The target was an FeS cluster biogenesis domain-containing protein from Clostridia. Its site combined the face of a helix with a neighbouring strand, and the binder was a 119-residue nanobody (VHH).

Target sequence: MLDWIETRPIVKALLENERNSNSGKYNGERCFLTAYQIAILVDKENPEVRGKLPIGGKGVGPDSFSRQIAWHLSQEIDGEYFEGKLEIGFFSQSGLEDFTFDGGHQPSLNEFSMFRLREI

Starting nanobody: QVQLVESGGGLVQAGGTLKLSCAASGSISGIYDMAWYRQAPGKQRELVASIRSDDSTMYADSVKGRFTISKDNAENTLYLRMNSLKPEDTAVYYCKALRVYGGRQSTYWGQGTQVTVSS

Here is the predicted structure of the unmutated complex.
């Protein structure tokens, strides 16, 4: 199972640094990341944190790294660790057929919750 | 606003069973997930189990296989069936709801119900 206490500061740093760098009006705004994107990005620099868990994606069971990240983040909404700045949203599945992330992986339906740290 | 009221706590011998209930009322549309937390004396509040609106569930390792979270959408009630109780399960149990509606998110807590497991 995921060690959330070890993983949480890595996820926080990722969310703190994820910004829209190329949108003129919104340049520098914090972006939402889906749970699957968070899993991919954390695993890229911190593969030991994922351990034996499958990263996630289409055809992967419920105990994936991405699903456990989503589960823990949803429980951190309004929590002290993220100082009440954690926001949840839901990326629409409407009109999606061939949606992939880095490495050609397709997200599962349960990986479309998305998170950011709001600006104060 | 969402109101959460827990019930079903009490004193039970080790190996016993309890079923906790959490009745939700008020502005309950948009509840994304509900969860049980517990807090033992001198310890931090910890997540026990959660259930999402799509009925997917997650459990803390310490209770997996012994506890079952469920919900009754018609009665707007969350349950925690606790089997094979141990003295280490002694805590105040809290119900929590995360509501995501109208571009807003809010967390609601119940008052808690005491569970005491004697040896």
């Amino acid at each position: 199972m995921l060690d959330w206490i070890e993983t949480r500061p890595i996820v926080k740093a990722l969310l703190e640094n994820e910004r829209n760098s190329n949108s003129g009006k919104y340049n520098g705004e914090r972006c939402f990341l889906t749970a699957y994107q968070i899993a991919i990005l954390v695993d890229k620099e911190n593969p030991e944190v994922r351990g034996k868990l499958p990263i996630g994606g289409k055809g992967v069971g419920p105990d994936s790294f991405s699903r456990q990240i989503a589960w823990h983040l949803s429980q951190e909404i309004d929590g002290e660790y993220f100082e009440g700045k954690l926001e949840i949203g839901f990326f629409s599945q409407s009109g999606l057929e061939d949606f992939t992330f880095d490495g050609g992986h397709q997200p599962s339906l349960n990986e479309f919750s998305m998170f950011r740290l709001r600006e104060i | 606003q969402v109101q959460l009221v827990e019930s079903g706590g009490g004193l039970v011998q080790a190996g016993g069973t309890l079923k906790l209930s959490c009745a939700a009322s008020g502005s309950i549309s948009g509840i994304y997930d509900m969860a049980w937390y517990r807090q033992a004396p001198g310890k931090q509040r910890e997540l026990v189990a959660s259930i999402r609106s799509d009925d997917s569930t997650m459990y803390a390792d310490s209770v997996k296989g012994r506890f079952t979270i469920s919900k009754d959408n018609a009665e707007n009630t969350l349950y925690l069936r606790m089997n094979s109780l141990k003295p280490e399960d002694t805590a105040v149990y809290y119900c929590k709801a995360l509501r995501v509606y109208g571009g807003r998110q809010s967390t609601y807590w119940g008052q808690g119900t005491q569970v005491t497991v004697s040896s």

All structures and binding effects described here were predicted by computation, not measured. Numbering is sequential along each chain, not by an antibody scheme. The starting design, which served as the first lead, covered target W71, S74, Q75, I77 and D78 along the helix and target L86 to F90 on the strand.

The first variant combined Y32N in CDR1 with L98P in CDR3. The tyrosine had rested on target I88 and F90, the leucine on target S74 and I77. With both swaps present, the binder's hold was predicted to loosen greatly. No reliable pose emerged. Lost hydrophobic packing or proline's backbone constraint could have been responsible.

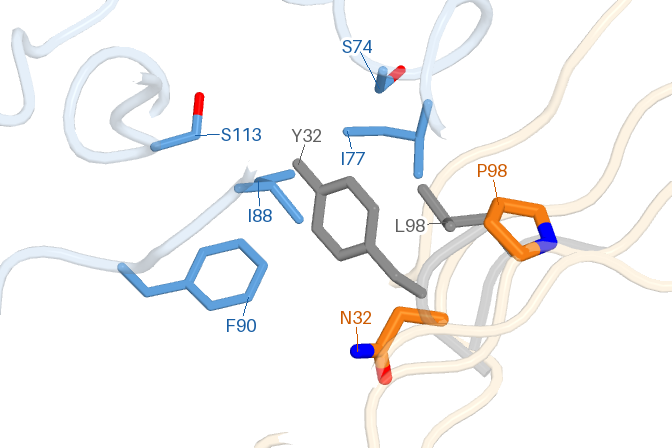
Y32N and L98P laid onto the earlier pose by target S74, I77, I88, F90 and S113, with old side chains gray, new ones orange and target residues blue. Only one of the repeated predictions is pictured each time, with dashes for its possible hydrogen bonds; some don't hold up in repeat predictions, and the text doesn't count them.

The binder was next changed by Y59F, at a CDR2 position with no steady target contact. What followed for predicted binding was no net effect. The phenylalanine only grazed target W71, suggesting that the hydroxyl mattered little, and the swap was not kept.

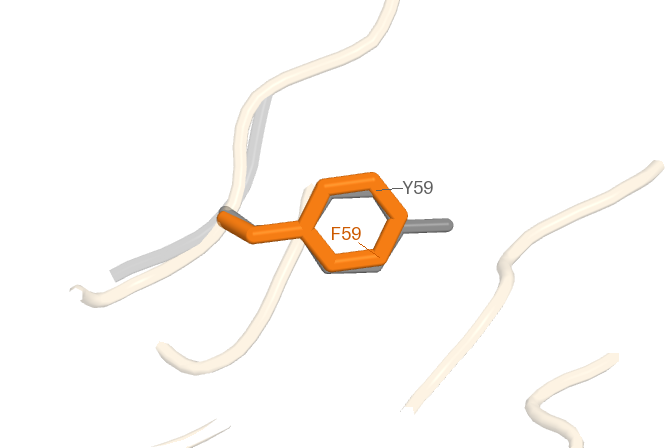
Y59F, with no target residue near enough to draw.

A35S in CDR1 came with T107V in CDR3. The alanine had just reached target Q75, while the threonine had packed against and hydrogen-bonded to target D78. Against the current lead, the predicted advantage went to the variant, and both swaps were carried forward. Serine hydrogen-bonded to target Q75, and valine lay against target I77 and D78. Target D78 also gained a salt bridge from binder K96 and a hydrogen bond from binder W109, perhaps compensating for the threonine. This comparison could not divide the credit.

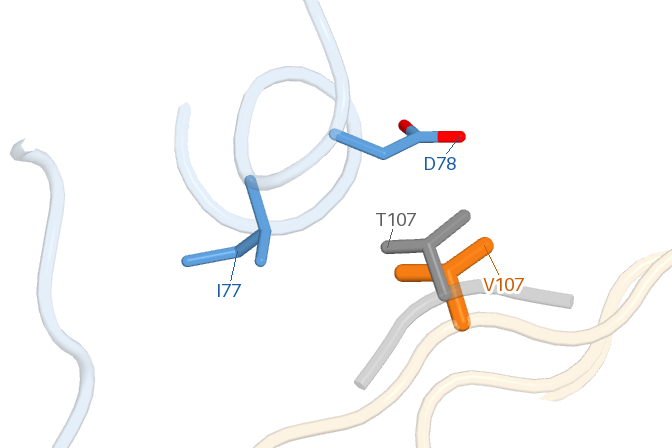
T107V beside target I77 and D78.

R52Y replaced a CDR2 arginine that had leaned on target W71 and hydrogen-bonded to the backbone of target A70. With tyrosine present, the modelled hold tightened, and this variant became the current lead. The ring packed against target N110 and its hydroxyl could hydrogen-bond there. Binder S56 gained contact with target L109, and binder L47 and S50 with target W71, so the benefit probably reflected a better fit across this patch.

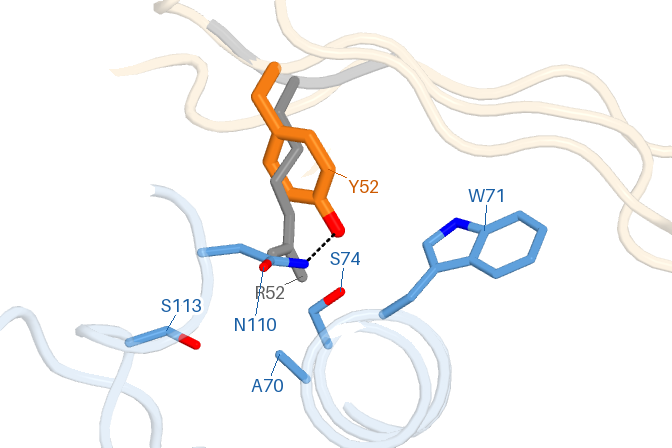
R52Y among target A70, W71, S74, N110 and S113.

D33L changed a CDR1 aspartate that, in the current lead, hydrogen-bonded to target Q75. Enhanced binding was predicted, and the swap was kept. Leucine only brushed target S74 and Q75, although binder V100 regained contact with target I88. Direct contacts explained little; one possibility was that a partly buried charge had cost more than its hydrogen bond returned.

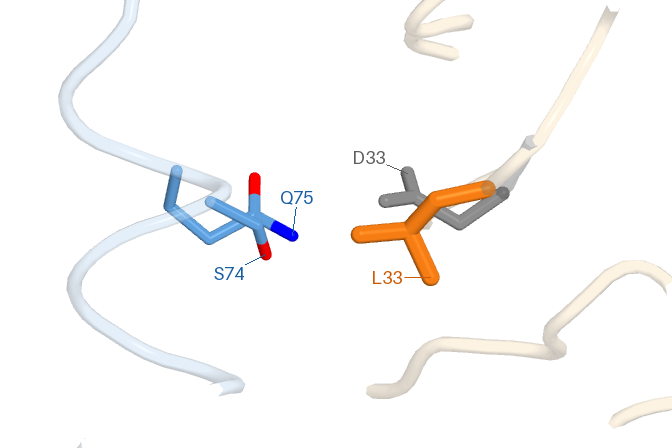
D33L beside target S74 and Q75.

K96Q replaced a CDR3 lysine that had hydrogen-bonded to the side chain and backbone of target Q75 and formed a salt bridge with target D78. Variant versus current lead was a predicted tie, so lysine stayed. Of those contacts, glutamine kept only the bond to the side chain, and binder S50 also lost its bond to target Q75. The salt bridge appeared dispensable.

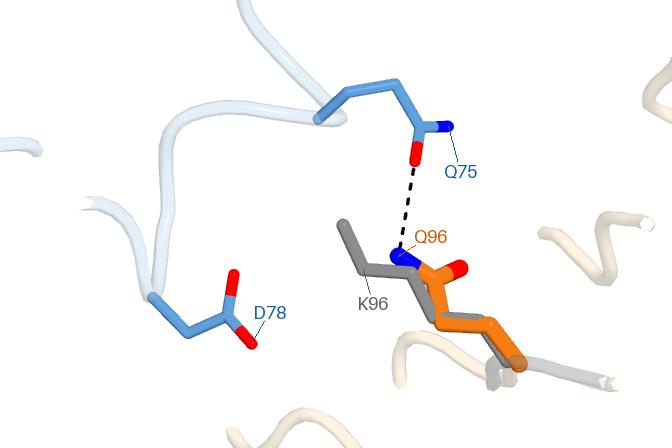
K96Q with target Q75 and D78.

Y52T exchanged the CDR2 tyrosine that had packed against and bonded to target N110. With threonine there, the hold was expected to loosen sharply. The pose shifted, threonine settled on target W71, and the contacts that binder L47, S50 and S56 had gained alongside tyrosine disappeared. The short side chain probably could not span the gap to target N110.

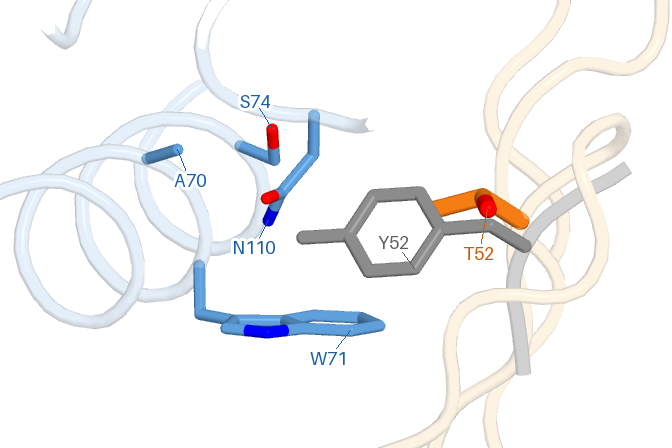
Y52T among target A70, W71, S74 and N110.

S35A returned the CDR1 serine, a hydrogen-bond partner of target Q75, to alanine. Predicted binding was impaired. Alanine scarcely reached that glutamine and no other contact changed, which pointed to a contribution from the serine hydroxyl itself.

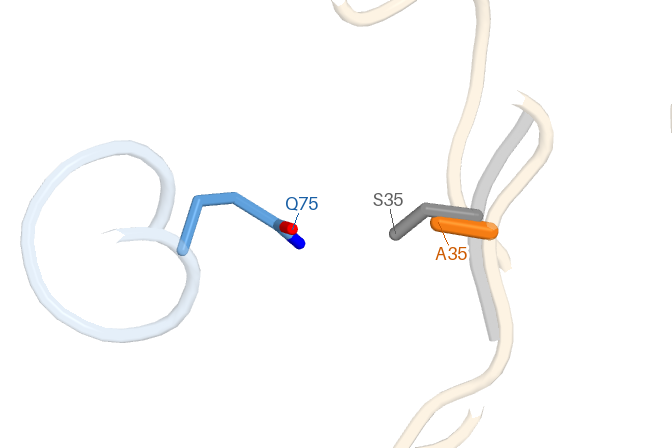
S35A beside target Q75.

S56R replaced a CDR2 serine lying against target L109. In computed binding, neither the variant nor the current lead had the advantage, and serine stayed. Arginine preserved the packing but brought its positive charge near target R67, which may have offset any benefit from its length.

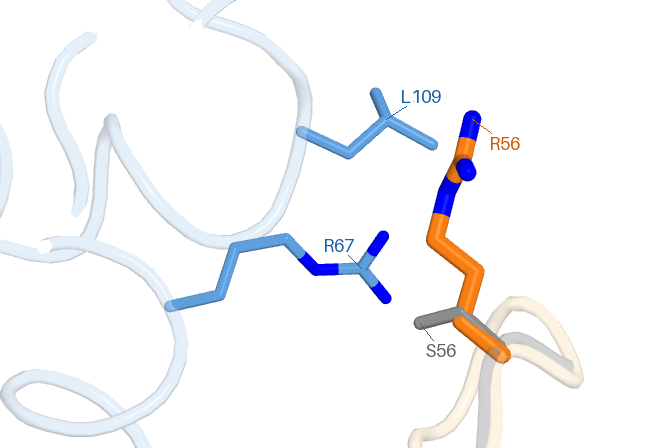
S56R with target R67 and L109.

Y52R and Y59F were combined in CDR2, where the first tyrosine had engaged target N110 and the second had skimmed target W71. With this pair present, the predicted hold weakened greatly. Arginine still packed against target N110 and bonded to its backbone, while phenylalanine grazed target M1 and W71. Some contacts formed elsewhere, but binder S56 left target L109 and binder M58 left target R67. Since Y59F alone had earlier been neutral, losing the ring at position 52 was the likelier cause.

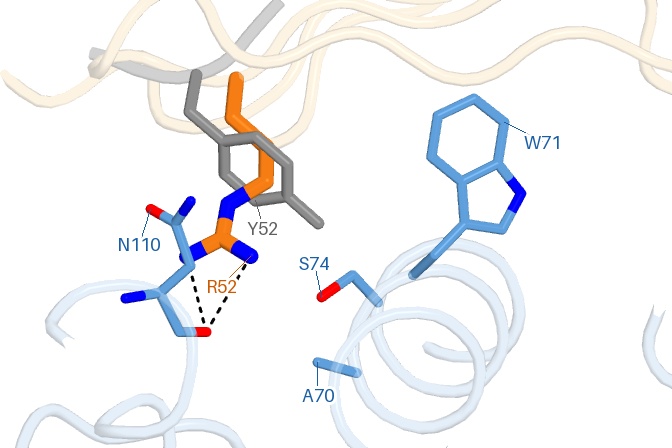
Y52R among target A70, W71, S74 and N110.

The binder was changed by D54I, at a CDR2 aspartate just within reach of target L109. No net effect on binding was predicted, and the current lead stood. Isoleucine packed against target L109, while binder S56 gave up that contact and bonded to target R67. This looked like a trade of contacts.

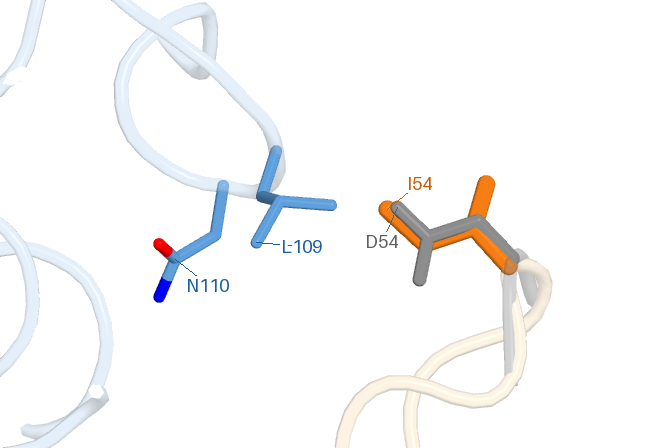
D54I beside target L109 and N110.

L33T and S35A came together in CDR1. The leucine had lightly touched target S74 and Q75, and the serine had bonded to the latter. The predicted advantage lay heavily with the current lead. Threonine hydrogen-bonded to target Q75, but alanine could not, binder S50 lost its bond there, and binder Y52 lost its bond to target N110. The drop exceeded that for S35A alone, suggesting that a polar residue at position 33 added to the harm.

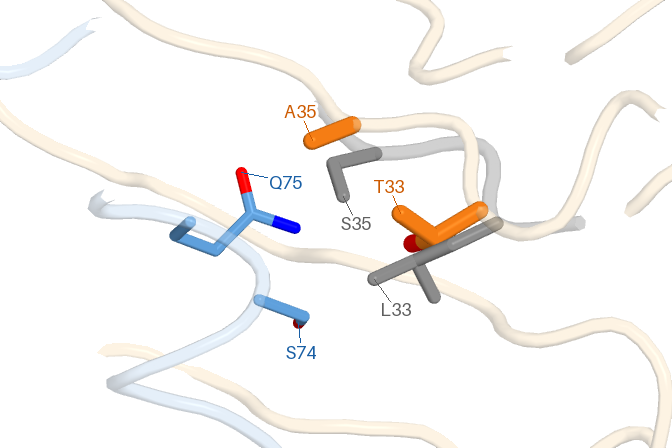
L33T and S35A with target S74 and Q75.

M58S in CDR2 was paired with L98W in CDR3. The methionine had spread across target P62, R67, Q68 and W71, and the leucine had rested on target I77. Given both swaps, the modelled hold loosened greatly. The binder took a different pose, with tryptophan on target I10, A13, L14 and E45 and serine near target E6. Lost methionine packing, tryptophan's bulk or both may have disfavored the original site.

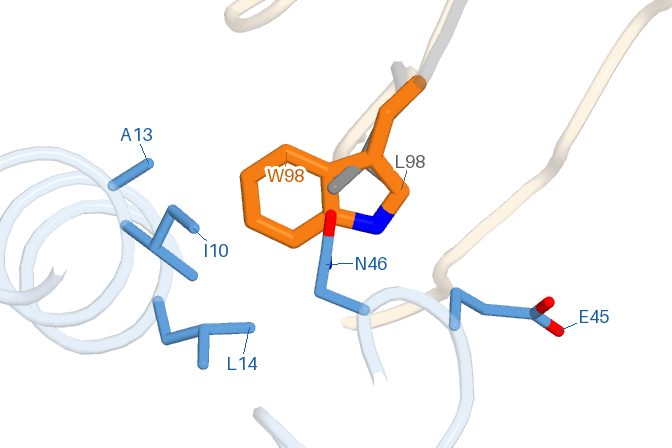
L98W with the old binder laid onto the new pose, by target I10, A13, L14, E45 and N46.

S35T and L98I altered the CDR1 serine bonded to target Q75 and the CDR3 leucine against target I77. Computed binding was essentially unchanged, and neither swap was kept. Threonine bonded to and packed against target Q75, binder S50 lost its bond there, and isoleucine lay on target S74. Both positions seemed to tolerate similar size and chemistry.

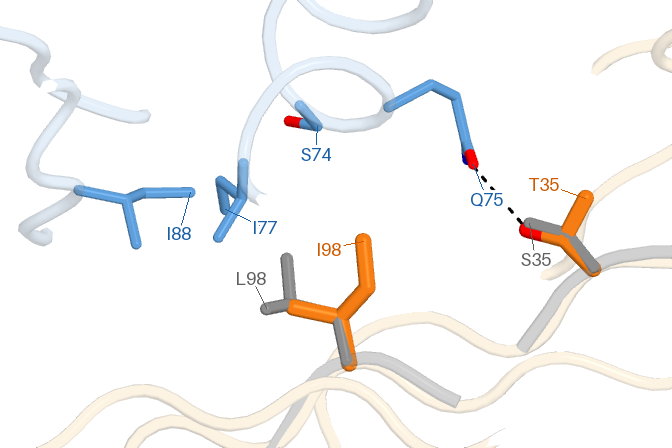
S35T and L98I among target S74, Q75, I77 and I88.

L33R and V107K replaced the CDR1 leucine bordering target S74 and Q75 and the CDR3 valine on target I77 and D78. Predicted binding favored the current lead by a wide margin. The variant could not be placed with confidence. Long, charged side chains may have fitted poorly against the helix despite the nearby acidic target D78, but neither swap was tested alone.

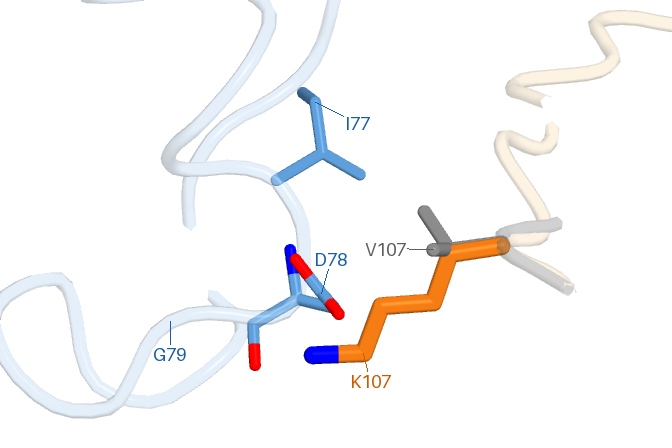
V107K laid onto the earlier pose, by target I77, D78 and G79.

S35N exchanged the CDR1 serine that hydrogen-bonded to target Q75. With asparagine present, the grip was predicted to hold steady, and serine stayed. Asparagine made its own bond to target Q75, although binder S50 lost one. Hydrogen bonding apparently mattered more here than the exact side chain.

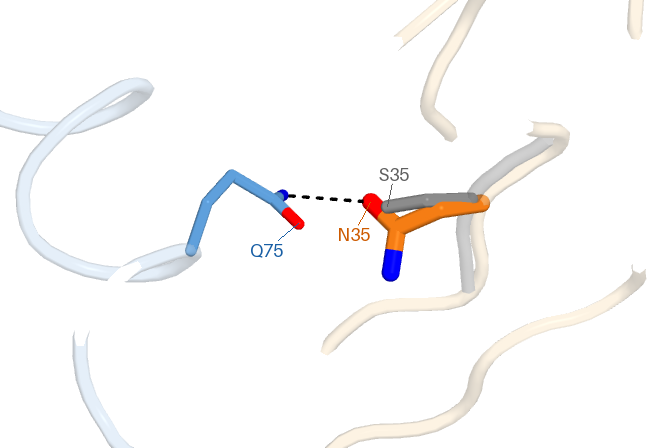
S35N beside target Q75.

Q105L changed a CDR3 glutamine that had packed against target I77 and I88 and hydrogen-bonded to the backbone of target L86 and I88. What followed was a large predicted impairment. Leucine kept the packing but not the bonds, and binder Y32 and S56 lost contact with target I88 and L109, respectively. The amide had probably anchored CDR3 to the strand.

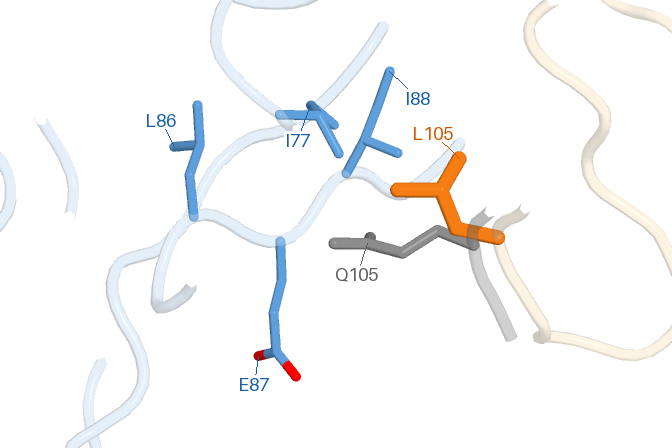
Q105L among target I77, L86, E87 and I88.

L98Y replaced the CDR3 leucine resting on target I77. Set against this variant, the current lead had a large computed advantage. Tyrosine packed against and bonded to target Q75, while binder Y37 and K96 lost contacts there and binder V100 left target I88. The larger ring likely intruded on an already well-satisfied glutamine.

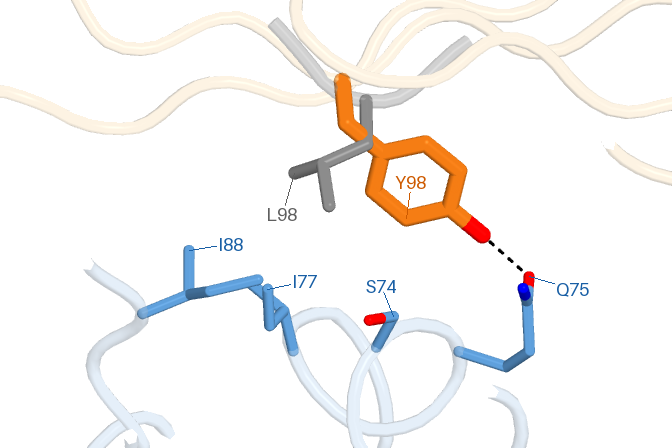
L98Y among target S74, Q75, I77 and I88.

The best design overall carried D33L, A35S, R52Y and T107V. It was predicted to bind far better than the start, with a confidently modelled interface.

Final nanobody: QVQLVESGGGLVQAGGTLKLSCAASGSISGIYLMSWYRQAPGKQRELVASIYSDDSTMYADSVKGRFTISKDNAENTLYLRMNSLKPEDTAVYYCKALRVYGGRQSVYWGQGTQVTVSS

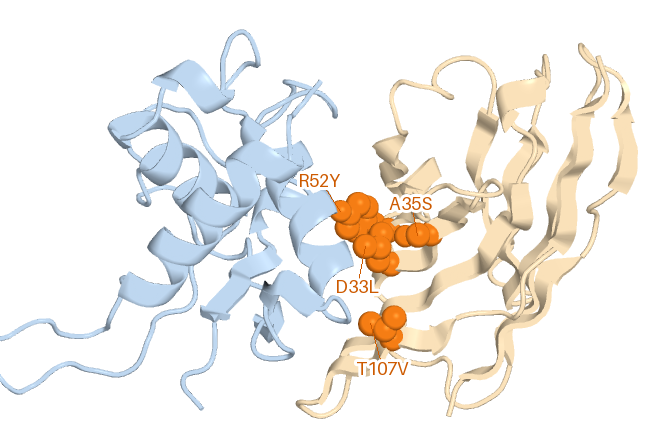
The final complex, with the target pale blue, the binder pale orange and side chains that differ from the start as orange spheres.

The predictions favored a binder that surrounded target Q75 with hydrogen bonds from positions 35, 37, 50 and 96. Serine, asparagine or (alongside L98I) threonine served at 35, and lysine or glutamine at 96. They also favored tyrosine at 52 against target N110, glutamine at 105 against the target strand's backbone, and nonpolar leucine at 33. Position 98 suited a medium aliphatic side chain. Binder Y32, M58, V100 and V107 supplied further packing, though their individual contributions were not isolated.

The changes to avoid were alanine at 35, threonine or arginine at 52, a bulky ring at 98 and leucine at 105. Paired swaps also cautioned against positive charges at 33 and 107 and proline at 98. New contacts did not by themselves improve predicted binding, particularly when they displaced existing ones.